User: The target is RcsB from Enterobacteriaceae, possibly just one domain of it: MNNMNVIIADDHPIVLFGIRKSLEQIEWVNVVGEFEDSTALINNLPKLDAHVLITDLSMPGDKYGDS

The starting binder is a nanobody, numbered sequentially along its chain: QVQLQESGGGLVQAGGSLTLSCAVSGLTLSRYFMGWFRQAPGKEREFVAAINYSGSNTYYTDSVKGRFTISRDNAKNTVFLQMNSLKPEDTAVYYCAAVRRLSDGGLSDPDEYDYWGQGTQVTVSS

Where does it sit?

Expert: On a patch of RcsB spanning the strand residues around Val31 to Phe35, neighbouring helices, and loops bearing Glu36, Leu48 and Asp49. The nanobody's CDR2 gathers around target Asp49, while CDR3 lies along the strand. None of these binders has been made or tested; all structures and binding effects are predictions.

User: Can S54N out-bind the starting sequence?

Expert: No, it is predicted to tie. Ser54 in CDR2 hydrogen-bonds to target Asp49, whereas Asn54 only grazes it. Other CDR2 residues also bond to Asp49, which may cushion the loss. The parent sequence stays.

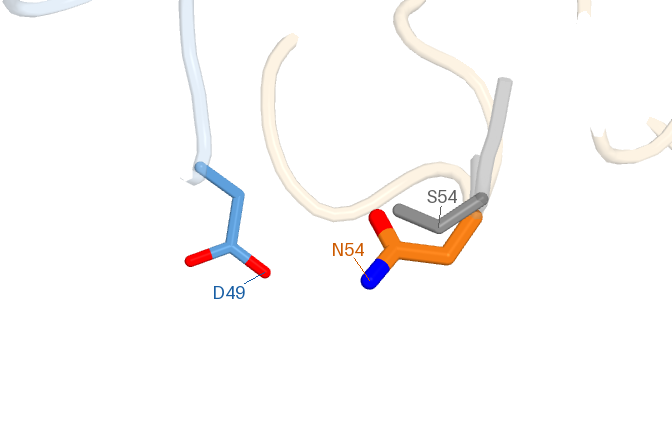
S54N beside target Asp49, with the old side chain gray, the new one orange and target residues blue. In every panel, a dashed line is a polar contact in that particular model; the text follows the consensus of the predictions, so the two can differ.

User: What does R31K do to binding?

Expert: Nothing, as modelled. Arg31 in CDR1 brushes target Asn3, Glu27, Val29 and Asn30; lysine keeps the charge and brushes only Asn30. Such light contacts seem to matter little, and Arg31 remains.

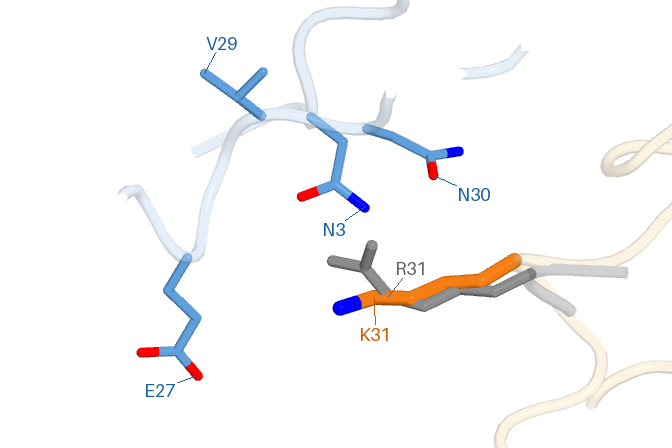
R31K with target Asn3, Glu27, Val29 and Asn30.

User: Suppose Y59R were present. Would the nanobody be a poorer binder?

Expert: Yes, it is predicted to be poorer. Tyr59 in CDR2 packs against target Lys47, and with arginine the complex cannot be modelled reliably. Placing a positive charge beside that lysine is a plausible cause.

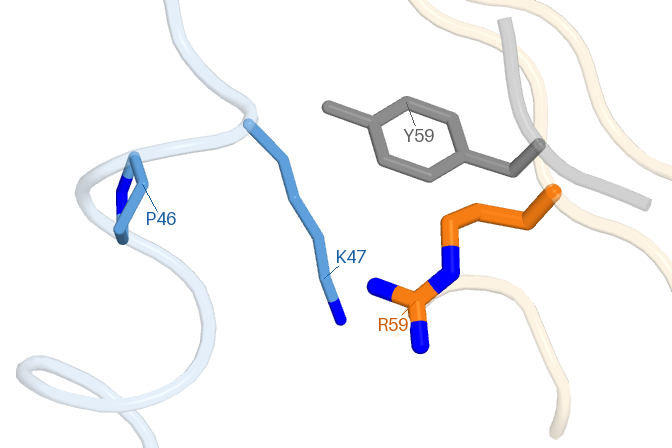
Y59R near target Pro46 and Lys47.

User: Is G106Y favourable or unfavourable?

Expert: Unfavourable, the prediction says. Gly106 in CDR3 just reaches target Asn44, and the tyrosine design has no dependable binding arrangement. The loop may need glycine's flexibility or small size.

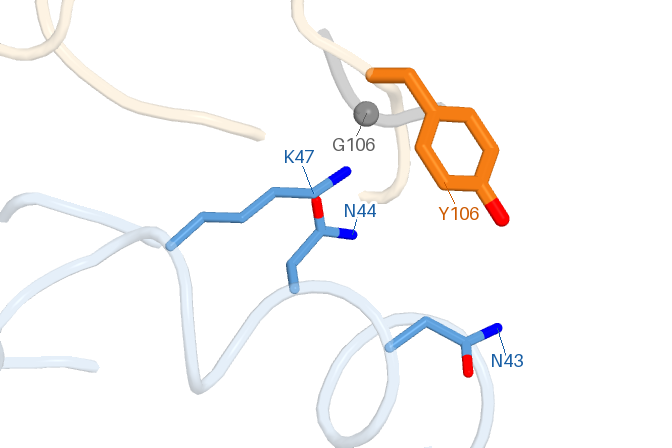
G106Y near target Asn43, Asn44 and Lys47.

User: Which binds more strongly, R101K or the parent sequence?

Expert: The parent sequence is expected to. Arg101 in CDR3 forms a salt bridge with target Glu24, hydrogen-bonds to the Val31 backbone and packs against Val31, Val32, Glu34 and even the like-charged Arg20. The lysine design's placement is uncertain. Charge alone seems insufficient; arginine's reach and broad hydrogen-bonding tip probably matter.

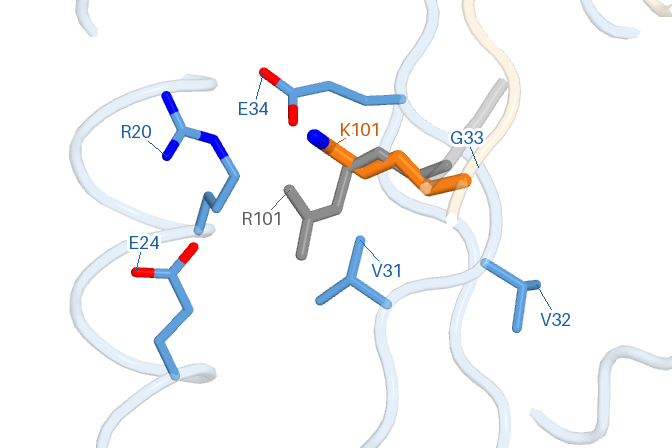
R101K among target Arg20, Glu24 and Val31 to Glu34.

User: Can L107D beat the parent sequence?

Expert: Yes, in the prediction it can. Leu107 in CDR3 packs against target Lys47. Aspartate keeps that packing and adds a salt bridge, the likely source of the gain. Binder Tyr53 also picks up a hydrogen bond to the target's Val32 backbone and contact with Leu48. This design becomes the parent sequence.

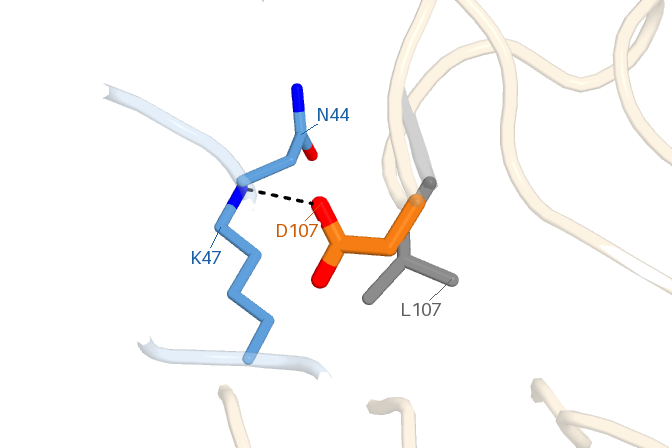
L107D with target Asn44 and Lys47.

User: How would you sum up the effect of N52D?

Expert: A steep predicted decline. Asn52 in CDR2 lies at the fringe of target Lys47 and Asp49 in this parent sequence, and the aspartate design finds no convincing position on the target. Repulsion from Asp49 is a reasonable explanation.

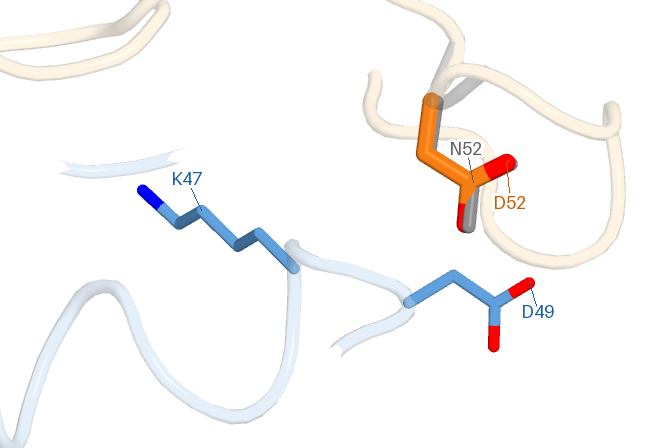
N52D laid onto the earlier design's pose, beside target Lys47 and Asp49.

User: Would N57L weaken binding?

Expert: No, computed binding is about as good as before. Asn57 in CDR2 skims target Pro46, while leucine rests against Lys47. The added packing brings no evident benefit, so Asn57 stays.

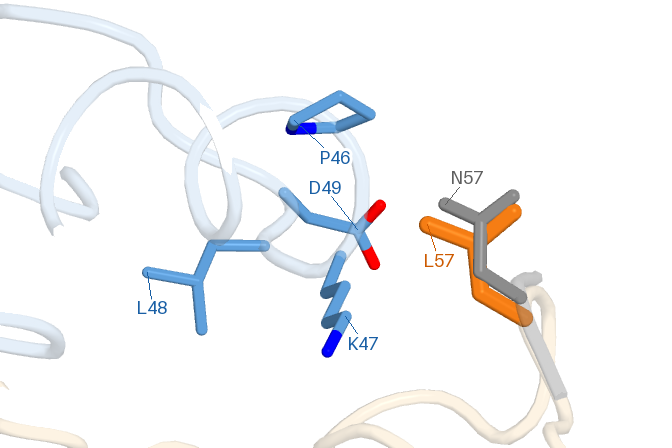
N57L alongside target Pro46 to Asp49.

User: Does Y59Q help or hurt?

Expert: It is predicted to help. Glutamine packs against target Lys47 as tyrosine does, without arginine's positive charge. Nearby, binder Asn52 gains a hydrogen bond to the Lys47 backbone, and Tyr53 trades its bond to the target's Val32 backbone for bonding and packing with Asn5. The benefit may come from CDR2 settling differently. Y59Q joins L107D in the parent sequence.

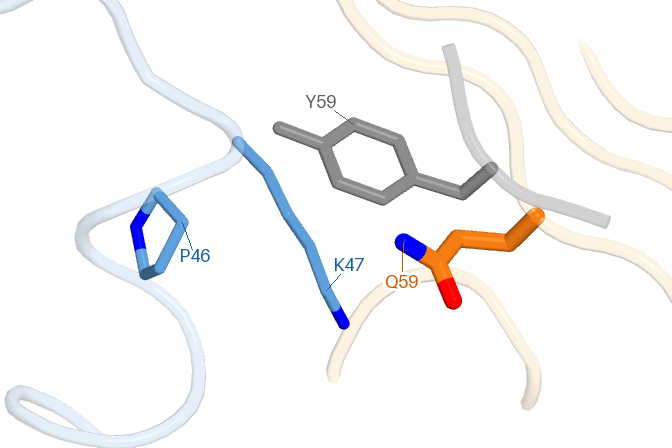
Y59Q near target Pro46 and Lys47.

User: How does N52S rank against that parent sequence?

Expert: The variant appears stronger in the prediction. Asn52 bonds to the target's Lys47 backbone; Ser52 bonds to Asp49 instead. The backbones of binder Tyr53 and Ser54 now bond to Asp49 too. Tyr53 leaves target Asn5 and regains its Val32 bond, while binder Arg100 loses a bond to target Asn30. A small, neutral donor seems to let CDR2 close around the carboxylate. N52S is carried forward.

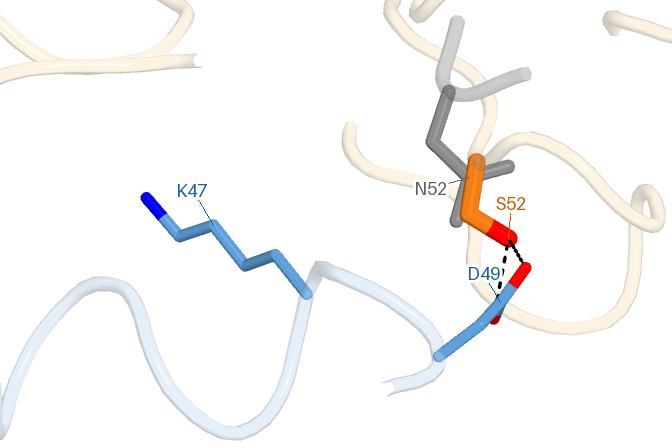
N52S with target Lys47 and Asp49.

User: Can D104V outdo the parent sequence?

Expert: No, it is predicted to fall short. Asp104 in CDR3 hydrogen-bonds to the backbone of target Glu36 and Asp37 and packs against both and Ala40. Valine cannot make those side-chain bonds and only brushes Phe35, Asp37 and Ala40. The bonds apparently outweigh any repulsion from Glu36.

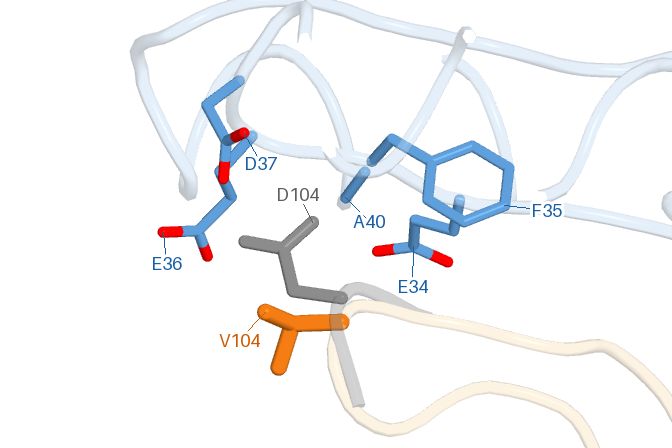
D104V beside target Glu34 to Asp37 and Ala40.

User: What is the consequence of G106Y in the current parent sequence?

Expert: A large decline in modelled binding. Where glycine grazes target Asn44, tyrosine packs against Asn43. Binder Leu102 and Gly105 gain contacts with Asn44, but Asp104 loses its packing on target Ala40. The ring may push CDR3 out of its preferred shape.

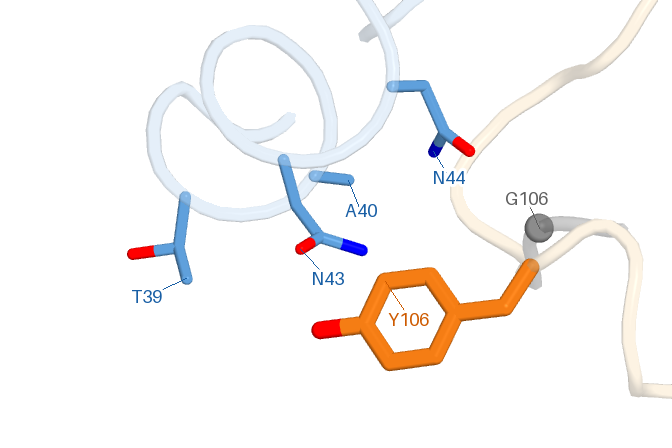
G106Y with target Thr39, Ala40, Asn43 and Asn44.

User: Suppose L102F were present. Would binding suffer?

Expert: Yes, it is expected to. Leu102 in CDR3 pairs backbone to backbone with target Val32 and Glu34 and packs against Leu48. Phenylalanine keeps all this and reaches Phe35, and new bonds to target Asn30 and Asn44 appear elsewhere. However, binder Asp104 loses its bond to the Glu36 backbone, and Gln59 leaves target Lys47. The extra bulk may displace useful contacts.

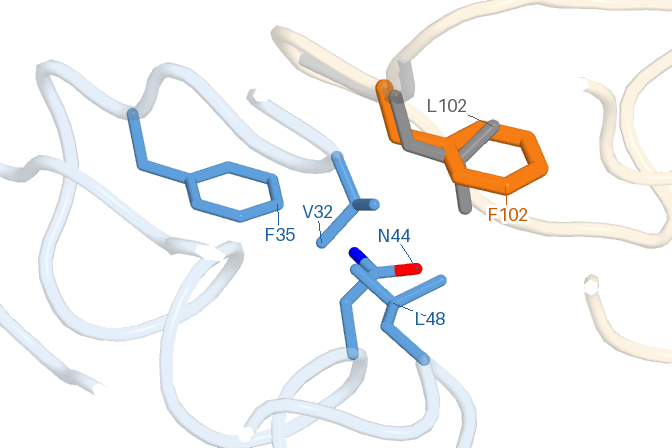
L102F among target Val32, Phe35, Asn44 and Leu48.

User: Is F33W favourable or unfavourable?

Expert: Strongly unfavourable, as computed. Phe33 in CDR1 packs against target Leu48, and tryptophan touches Lys47 as well. Although binder Arg100 gains a bond to target Asn30, Ser52 and the Tyr53 and Ser54 backbones lose theirs to Asp49. The larger ring probably pries CDR2 away.

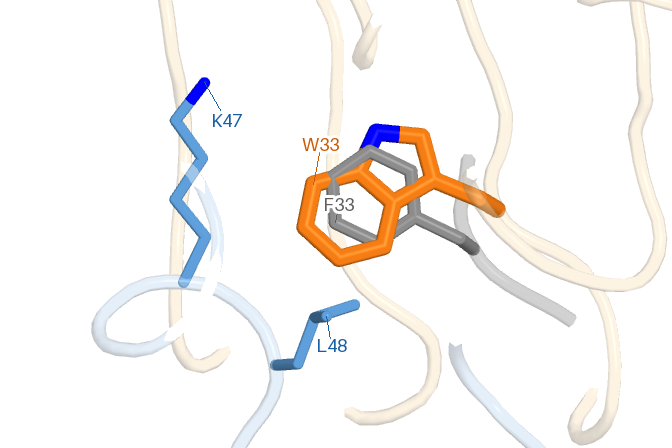
F33W beside target Lys47 and Leu48.

User: Which is stronger, D107W or the parent sequence?

Expert: The parent sequence, by a wide predicted margin. Tryptophan still packs against target Lys47 but gives up aspartate's salt bridge. Binder Tyr53 also loses its bonds to target Val32 and Asp49 and its packing on Leu48. With leucine also trailing aspartate here, charge pairing looks more valuable than hydrophobic bulk.

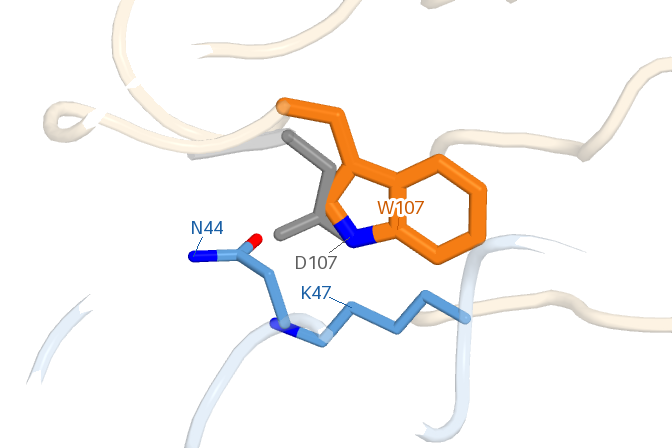
D107W with target Asn44 and Lys47.

User: Can Y53P out-bind the parent sequence?

Expert: No, it is predicted to fall far short. Tyr53 in CDR2 packs against target Val32 and Leu48, bonds to the Val32 backbone, and bonds to Asp49 through its own backbone. Proline, lacking both the aromatic ring and a backbone NH, holds no stable contact. The backbone bond from binder Ser54 to Asp49 goes too.

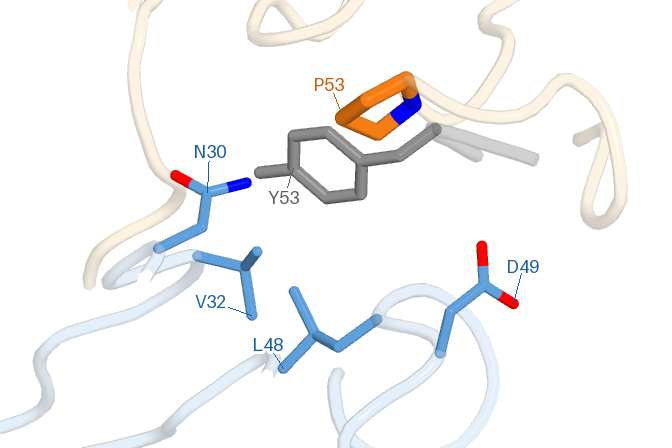
Y53P near target Asn30, Val32, Leu48 and Asp49.

User: And Y53R?

Expert: Decline, by the prediction. Arginine still packs against target Val32 and bonds to Asn5, but loses tyrosine's other contacts. Binder Ser52, Asn57 and the Ser54 backbone also lose bonds to Asp49. This suggests that tyrosine helps seat the whole loop.

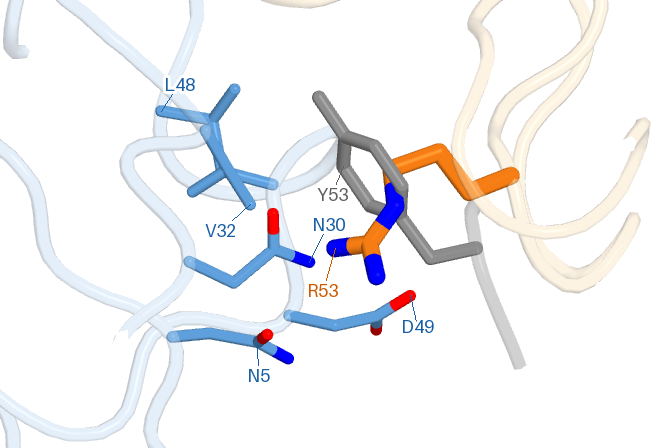
Y53R with target Asn5, Asn30, Val32, Leu48 and Asp49.

User: Would S52R make a poorer binder?

Expert: Yes, a much poorer one in the model. Replacing serine's hydrogen bond to target Asp49, arginine makes a salt bridge there, bonds to the Lys47 backbone and packs along Lys47 to Asp49. Yet binder Tyr53 loses its Val32 and Asp49 bonds and its Leu48 packing. Despite new bonds elsewhere, the long side chain seems to crowd out its neighbour.

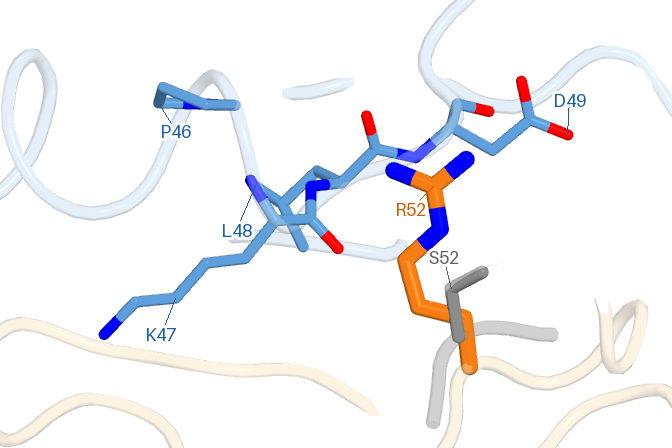
S52R alongside target Pro46 to Asp49.

User: Which design comes out best overall?

Expert: N52S + Y59Q + L107D, with a confidently modelled interface and far better predicted binding than the start: QVQLQESGGGLVQAGGSLTLSCAVSGLTLSRYFMGWFRQAPGKEREFVAAISYSGSNTQYTDSVKGRFTISRDNAKNTVFLQMNSLKPEDTAVYYCAAVRRLSDGGDSDPDEYDYWGQGTQVTVSS

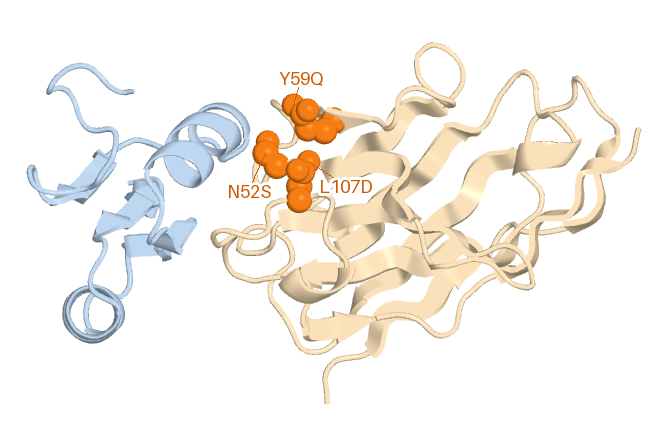
The whole final complex, with the target pale blue, the binder pale orange and side chains that differ from the start as orange spheres.

User: What does this target want from a binder?

Expert: The predictions favour neutral hydrogen-bond donors around target Asp49, especially a small serine at binder position 52, supported by Ser54, Ser56 and Asn57. Binder Tyr53 spans target Val32 and Leu48, while Phe33 and Leu102 cover Leu48 and fare worse when enlarged. Beside target Lys47, aspartate is preferred at binder position 107 and glutamine at 59. CDR3 is further anchored by Arg101 at target Glu24, Leu102's backbone pairing with the strand, and Asp104 at the target's Glu36 and Asp37 backbone.

The predictions disfavour aspartate or arginine at binder position 52, proline or arginine at 53, arginine at 59, lysine at 101, valine at 104, and bulky aromatics in place of Gly106 or Asp107. Positions 31, 54 and 57 tolerate the substitutions tried. Extra contacts tend to bring no predicted gain when they come at the expense of the bonds around target Asp49 or the CDR3 anchors.